# Fitting an antibody to the aq_268 regulator

The target is aq_268, a putative helix-turn-helix transcriptional regulator from *Aquifex aeolicus*. The site spans helices and loops, with a patch of proline and phenylalanine flanked by polar and charged residues.

Target sequence: MIFSDTVRYALIALAYLALNRDRLVKVEEIAKVHKIPRPFLAKVMHELSKRGVVYSVKGPRGGFSLAKEPDKITIWDIIELFGDAYKYEMCLLMPHKCSEFADNPCIVHHKWEELKSQIQDFFKGTTIKDLINIEEKHLFPVSR

Starting antibody Fv: VH: EVTLKESGPALVKPTQTLTLTCTFSGFSPSTYNIYVGWIRQPPGKALEWLANIYEDKIKDYNPSLKNRLTISKDTSKNQVVLTMTNMDPVDTATYYCARMTQEGLDVWGQGTMVTVSS VL: DIQMTQSPSSLSASVGDRVTITCLASEDIDGNLAWYQQKPGKAPKLLIYAADNLQSGVPSRFSGSGSGTDYTLTISSLQPEDFATYYCQQDKSEAWTFGGGTKVEIK

Backbone model:
């Protein structure tokens, strides 16, 4: 609900690369560790490479690495990259943007706008670096 | 636990459009986030992959057929729909839908036979 | 497209025999290979994923191996219920392809 599977897998993969900055990482490794369907993750990684978020190297010693510093990639950047930003602009009760009904808002419009703004601010202020613990080599949240 | 069932016409005339529906059911978290592939098998021949859908925007099509195929997901009905245009007798086959996980195509429907003839 | 060449196309073996089926990819697929078993009139069943991982519920007499372009399915001691056609399938590329199949007949 908070994230599409596409955005969630992208964030997981980017966090994994941030924890492994010293080497190239194969899609198969990330998919195995995080139990993601490898073909799906491969498409996600390809799009991230196409958009300049990761660097791709072909060959038997190839793989992926971050093309940007972890503190320069926000959650919101990834949401926008995969075309999901509209989900955080929608009315609570209707399948369209609240701006389309600015003259006739629903009863809870102001409370909903405040919550949406807080959610967007969180995503715009949270980076891939914020998702990891480099000293413990874990993605947050850590395994239970 | 998760089950898949294909439905659609058993007989289609040449040039018509085939619409197949994969309906999934079961009580598990994966029921709501099912990734689905379509595979066909002509009588007595090998398996041929057609298309995958992961999420509404993340899809793959067999390159030799992609101009004829459209795949979509209707999560409100627990369904994936495959449409194939301009059917020809060579498209006569059993059509399967299958769930994809990190382990591959781990749950298959029983298949539906589609015959294309005048 | 990555072509998958499966051999042999068919074989006959006795119960208890060790059976080996090979699959050759036209380019490196980096272990992105699955094996399926199909009995007549039935849907395929996943046996092996990621080249060498046994699917839950599959008997331990089945094993997968290989890397790069060359992959092998082995049945260590053929059983009567193993009469089936076996397919390899690569998922390395966006265009999935299956091998031509290997029909195993028990004699």
């Amino acid at each position: 609900m908070i994230f599409s599977d596409t955005v969630r897998y992208a964030l997981i993969a980017l966090a994994y690369l941030a924890l492994n900055r010293d080497r190239l990482v194969k899609v198969e490794e990330i998919a195995k560790v995080h139990k993601i369907p490898r073909p799906f993750l491969a498409k996600v990684m390809h799009e991230l490479s196409k958009r300049g978020v990761v660097y791709s190297v072909k060959g038997p010693r190839g793989g992926f690495s971050l093309a940007k510093e972890p503190d320069k990639i926000t959650i919101w950047d990834i949401i926008e990259l995969f075309g999901d930003a509209y989900k955080y602009e929608m009315c609570l009760l209707m399948p369209h943007k609240c701006s389309e009904f600015a003259d006739n808002p629903c009863i809870v419009h102001h409370k909903w706008e405040e919550l949406k703004s807080q959610i967007q601010d969180f995503f715009k202020g949270t980076t891939i670096k914020d998702l990891i613990n480099i000293e413990e080599k874990h993605l947050f949240p850590v395994s239970r | 636990e998760v089950t898949l069932k294909e439905s659609g016409p058993a007989l289609v005339k040449p040039t018509q459009t085939l619409t197949l529906t994969c309906t999934f059911s079961g009580f598990s978290p994966s029921t709501y986030n099912i990734y689905v592939g379509w595979i066909r098998q002509p009588p007595g021949k090998a398996l041929e992959w057609l298309a995958n859908i992961y999420e509404d925007k993340i899809k793959d099509y067999n390159p030799s057929l992609k101009n004829r195929l459209t795949i979509s997901k209707d999560t409100s009905k627990n369904q994936v729909v495959l449409t194939m245009t301009n059917m020809d007798p060579v498209d006569t086959a059993t059509y399967y839908c299958a769930r994809m996980t990190q382990e591959g195509l781990d749950v298959w429907g029983q298949g539906t036979m589609v015959t294309v003839s005048s | 497209d990555i072509q998958m060449t499966q051999s042999p196309s068919s074989l006959s073996a006795s119960v208890g025999d060790r059976v080996t089926i090979t699959c050759l990819a036209s380019e490196d697929i980096d272990g992105n290979l699955a094996w399926y078993q199909q009995k007549p009139g039935k849907a395929p069943k996943l046996l092996i994923y990621a080249a060498d991982n046994l699917q839950s519920g599959v008997p331990s007499r089945f094993s997968g191996s290989g890397s790069g372009t060359d992959y092998t399915l082995t049945i260590s001691s053929l059983q009567p219920e193993d009469f089936a056609t076996y397919y390899c399938q690569q998922d390395k590329s966006e265009a999935w392809t299956f091998g031509g199949g290997t029909k195993v007949e028990i004699k």

All structures and binding effects described here are computed, and none is measured. H: and L: mark the antibody's heavy and light chains, and unprefixed residues belong to the target. Numbering runs sequentially along each chain. Each candidate is built on the parent sequence, the best design so far.

## The aromatic rings beside Pro37, Pro39 and Phe40

H:Tyr35Phe removes the hydroxyl from a CDR-H1 tyrosine that hydrogen-bonds to Asp5 and Tyr9 and rests against Pro37 and Phe40. Following this replacement, the modelled complex is less stable. Phenylalanine touches Tyr9, Pro37 and Phe40 but cannot make the hydrogen bonds, which probably explains the loss.

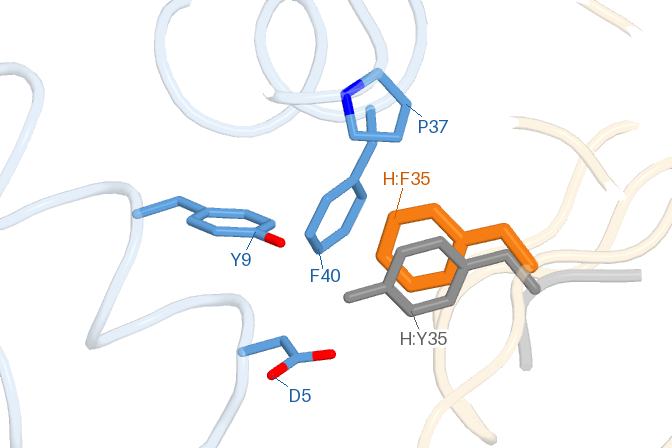
H:Tyr35Phe is shown with the old side chain in gray, the new one in orange, and target residues Asp5, Tyr9, Pro37 and Phe40 in blue. The close-ups each come from a single predicted structure, whose polar contacts are dashed; only those that persist from model to model count as bonds in the text.

L:Trp96Phe shrinks the CDR-L3 ring that lies against Pro39. In predicted binding, the advantage goes to the parent sequence. The smaller ring still meets Pro39, but the salt bridge from L:Glu94 to Lys43 disappears. Perhaps a ring with no polar group supports this loop less well.

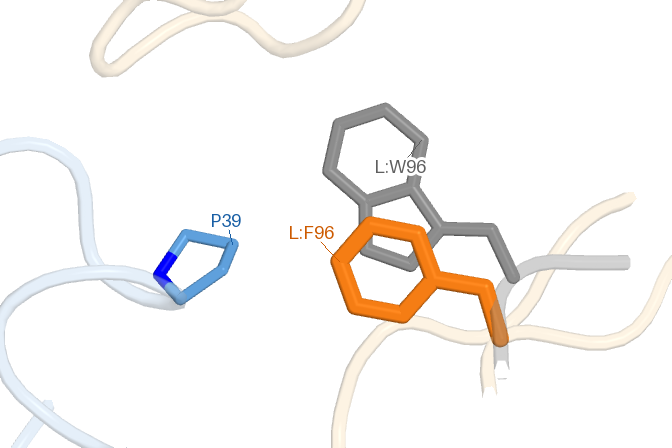
L:Trp96Phe is shown beside Pro39.

## CDR-H3 and the loop around Lys35

H:Gln102Glu puts a negative charge on a side chain that leans against Lys35. The variant is predicted to gain a little affinity, and it becomes the parent sequence. Glutamate touches Ile36 as well as Lys35. No salt bridge appears, however, and the cause of so small a gain is uncertain.

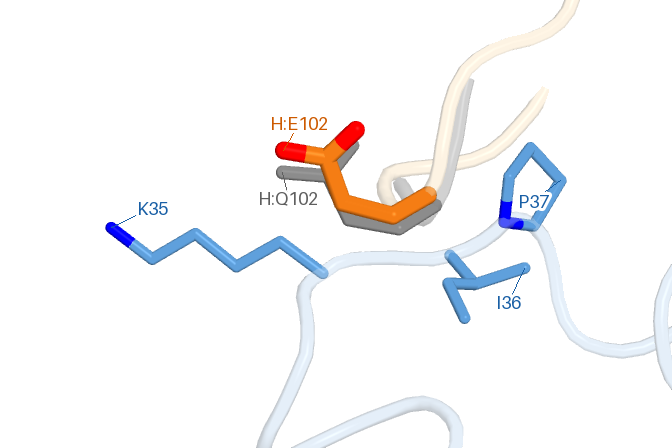
H:Gln102Glu is shown with Lys35, Ile36 and Pro37.

H:Thr101Asp changes the neighboring residue, which only grazes Pro37. This replacement is expected to weaken the complex greatly. No reliable binding arrangement emerges, so there are no new contacts to interpret. The position may be too confined or sheltered to accept a carboxylate.

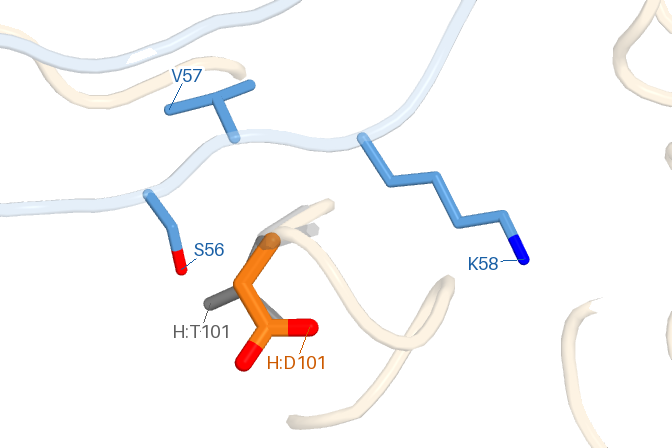
H:Thr101Asp is shown near Ser56, Val57 and Lys58, with the parent antibody overlaid on the new pose.

H:Glu102Tyr puts an aromatic ring where glutamate touches Lys35 and Ile36. The predicted outcome is essentially no change in affinity, so glutamate stays. Tyrosine meets the same residues, suggesting that this contact does not need a negative charge.

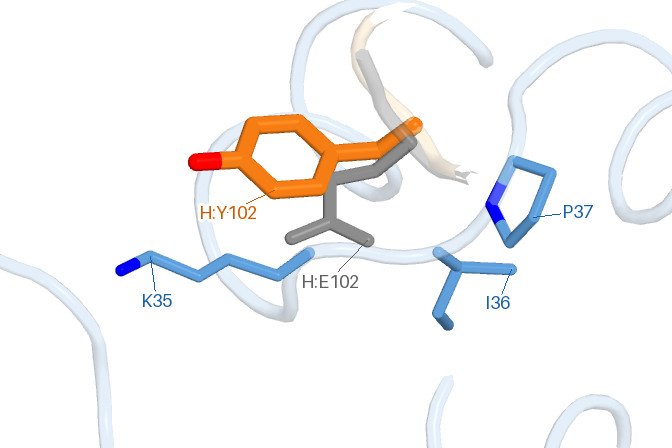
H:Glu102Tyr is shown with Lys35, Ile36 and Pro37.

## The heavy-chain loops from Asp5 to Lys35

H:Glu55Asp shortens a CDR-H2 side chain that hydrogen-bonds to Thr6 and to the backbone of Asp5 and Thr6. The glutamate also touches Phe40 and Asp5, despite sharing Asp5's charge. If we introduce this replacement, we see much looser predicted binding. The antibody has no dependable placement, plausibly because aspartate cannot reach the same hydrogen-bond partners.

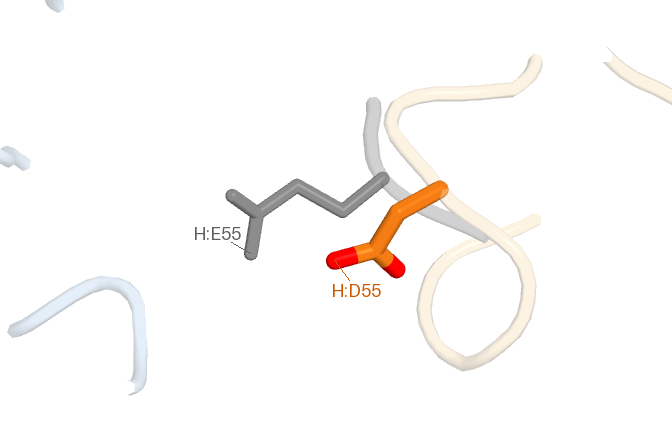
H:Glu55Asp is shown with the parent antibody overlaid on the new pose and no target residue close enough to draw.

H:Thr101Trp places a bulky ring where threonine brushes Pro37. Following this replacement, the computed complex is far less stable, and its geometry is uncertain. Since aspartate also fares badly, threonine's small, branched side chain may help shape CDR-H3 even though it hardly meets the target.

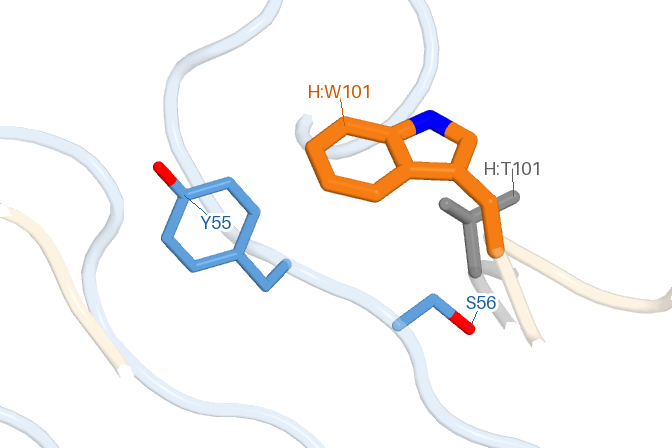
H:Thr101Trp is shown near Tyr55 and Ser56, with the parent antibody overlaid on the new pose.

H:Tyr35Asn substitutes a short amide for the tyrosine that bonds to Asp5 and Tyr9 and lies against Asp5, Pro37 and Phe40. Predicted binding favors the parent sequence by a wide margin. The candidate finds no convincing pose. Together with the milder loss for phenylalanine, this suggests that both the ring and its hydroxyl matter.

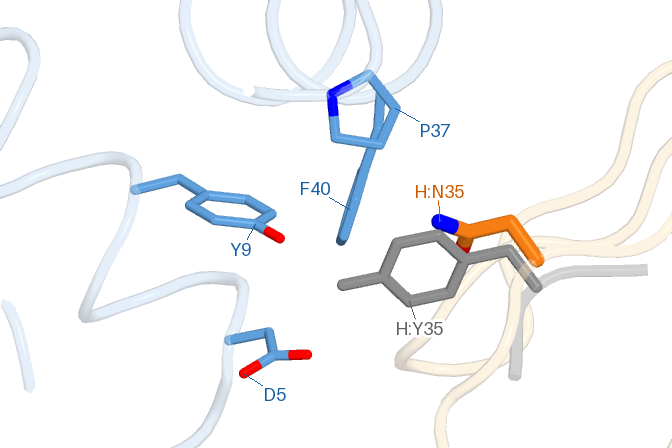
H:Tyr35Asn is shown with Asp5, Tyr9, Pro37 and Phe40.

H:Glu102Lys reverses the charge on the residue touching Lys35 and Ile36. The variant is expected to keep roughly the affinity of the parent sequence, which stays in place. Lysine retains only the Lys35 contact. Elsewhere, H:Tyr32 meets Met1 and hydrogen-bonds to Arg8, while H:Lys57 bonds to the Phe82 backbone. Charge at H:102 seems to matter little, although these additions could mask a cost.

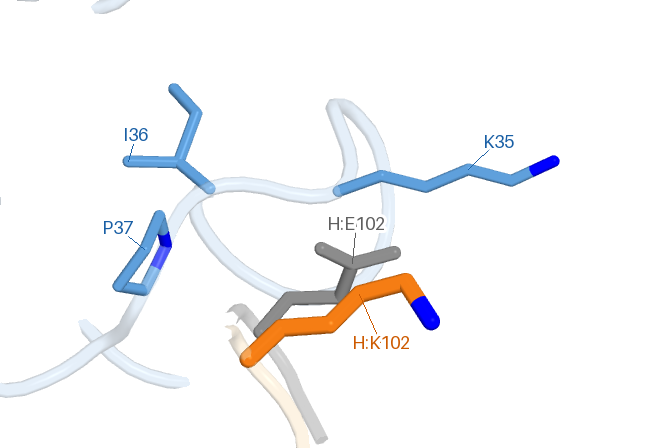
H:Glu102Lys is shown with Lys35, Ile36 and Pro37.

H:Glu55Gly removes the side chain that bonds to Asp5 and Thr6 and touches Phe40. It is expected to weaken the complex severely. As with aspartate, no trustworthy pose results. Relieving repulsion from Asp5 apparently cannot make up for losing glutamate's hydrogen bonds, and glycine may also loosen the loop.

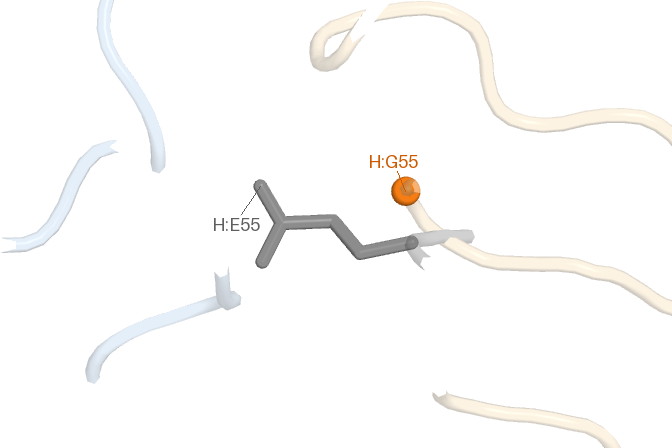
H:Glu55Gly is shown with the parent antibody overlaid on the new pose and no target residue within drawing range.

## CDR-H1 and the CDR-L3 contact with Pro39

H:Tyr32Thr trims a CDR-H1 residue that has no consistent contact with the target. The predicted outcome is a gain of affinity, and the replacement joins H:Gln102Glu in the parent sequence. Threonine makes no lasting contact either, so the contacts do not explain the improvement. An effect on loop shape is one possibility.

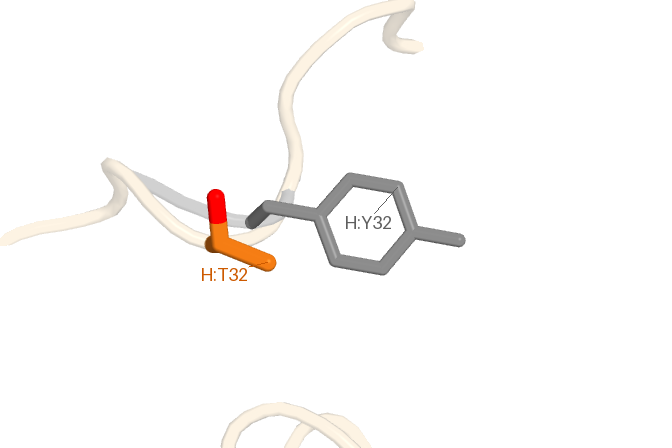
H:Tyr32Thr is shown with no target residue close enough to draw.

L:Trp96Tyr exchanges the indole against Pro39 for a phenol. With this replacement, we see tighter predicted binding, and the candidate becomes the parent sequence. Tyrosine still rests on Pro39, while L:Asp91 no longer does. Given phenylalanine's result, a single ring bearing a polar group may fit best, although no new hydrogen bond to the target confirms this.

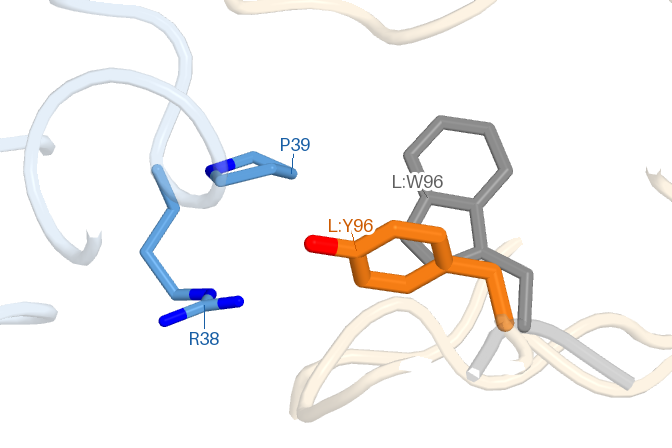
L:Trp96Tyr is shown with Arg38 and Pro39.

## Side chains flanking the proline patch

H:Glu102Tyr returns on the updated parent sequence, where glutamate still touches Lys35 and Ile36. Following the replacement, the modelled complex is about equally stable, and glutamate stays. Tyrosine keeps those contacts and also reaches Pro37, so extra packing here appears to bring little benefit.

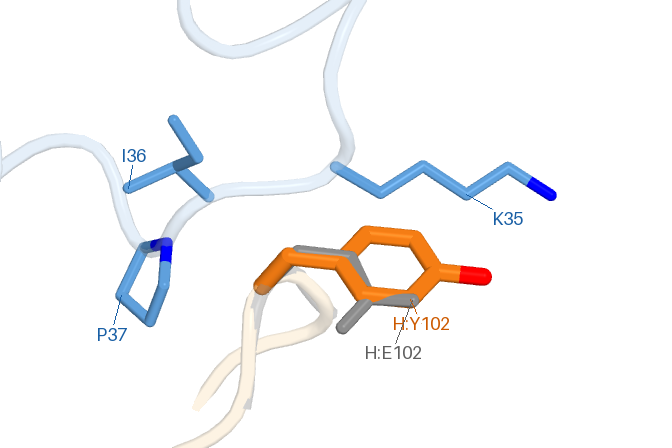
H:Glu102Tyr is shown beside Lys35, Ile36 and Pro37.

H:Asp56Glu lengthens a CDR-H2 acid with no persistent target contact. In predicted binding, candidate and parent sequence roughly tie, so aspartate is kept. Glutamate does not engage the target either. Changes elsewhere may cancel out: H:Ile58 gains contact with Phe82, for example, while H:Asn33 loses its hydrogen bond to Asp5.

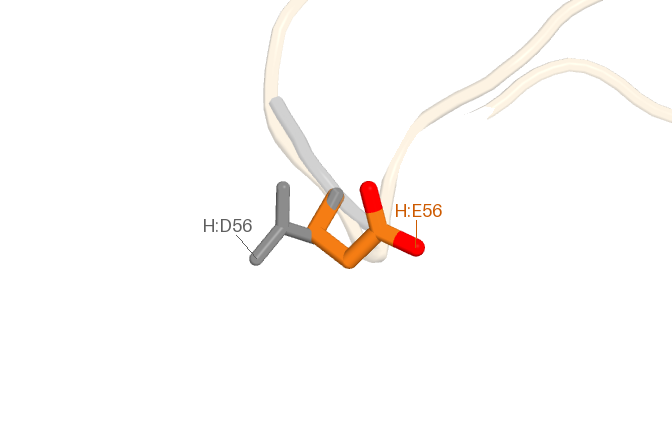
H:Asp56Glu is shown with no target residue within drawing range.

L:Asp91Glu extends a CDR-L3 residue whose backbone hydrogen-bonds to Arg38. The variant is predicted to keep about the same affinity and is not carried forward. Glutamate only skims Arg38 and Pro39, and H:Lys57 loses its bonds to the Phe82 and Gly83 backbone. New contacts, including a hydrogen bond from the H:Lys59 backbone to Lys43, may compensate.

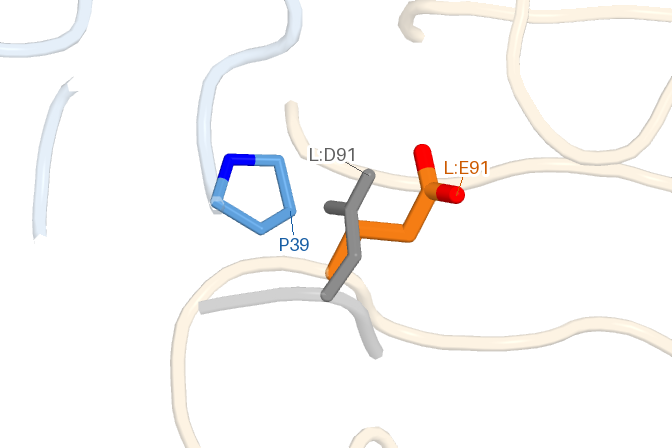
L:Asp91Glu is shown beside Pro39.

## The whole interface

The best design combines H:Tyr32Thr/H:Gln102Glu/L:Trp96Tyr. Its predicted binding is far better than that of the starting antibody, with moderate confidence in the modelled interface.

Final sequence: VH: EVTLKESGPALVKPTQTLTLTCTFSGFSPSTTNIYVGWIRQPPGKALEWLANIYEDKIKDYNPSLKNRLTISKDTSKNQVVLTMTNMDPVDTATYYCARMTEEGLDVWGQGTMVTVSS VL: DIQMTQSPSSLSASVGDRVTITCLASEDIDGNLAWYQQKPGKAPKLLIYAADNLQSGVPSRFSGSGSGTDYTLTISSLQPEDFATYYCQQDKSEAYTFGGGTKVEIK

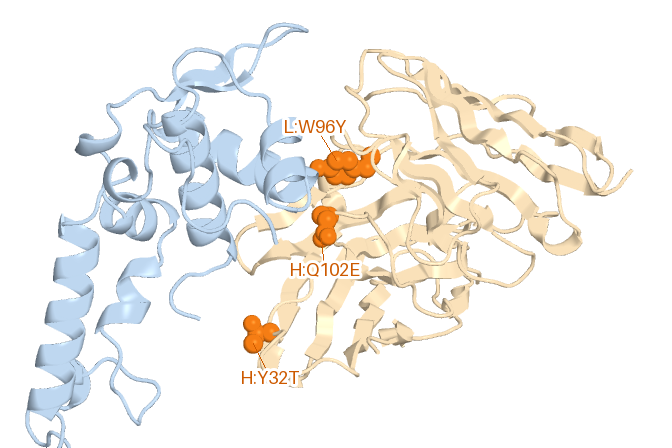
The final complex shows the target in pale blue and the antibody in pale orange, with side chains that differ from the start as orange spheres.

The predictions favor a binder that covers Pro37, Pro39 and Phe40 while hydrogen-bonding to Asp5, Thr6 and Tyr9. Tyrosine at H:35 and glutamate at H:55 appear to carry this arrangement, the first with its ring and hydroxyl, the second with its long reach. Against Pro39, L:96 does best with tyrosine, followed by tryptophan and then phenylalanine.

Around that center, the final model has salt bridges from H:Asp60 and L:Glu94 to Lys43, L:Asp30 to Lys26, and L:Lys92 to Glu28, though no candidate replaces these residues. H:102 accepts acidic, basic or aromatic side chains, while H:56 and L:91 tolerate either acid.

The predictions also favor threonine at H:32 and H:101, despite little or no target contact. They argue against removing the hydroxyl or ring at H:35, shortening H:55, or placing an acid or a bulky ring at H:101.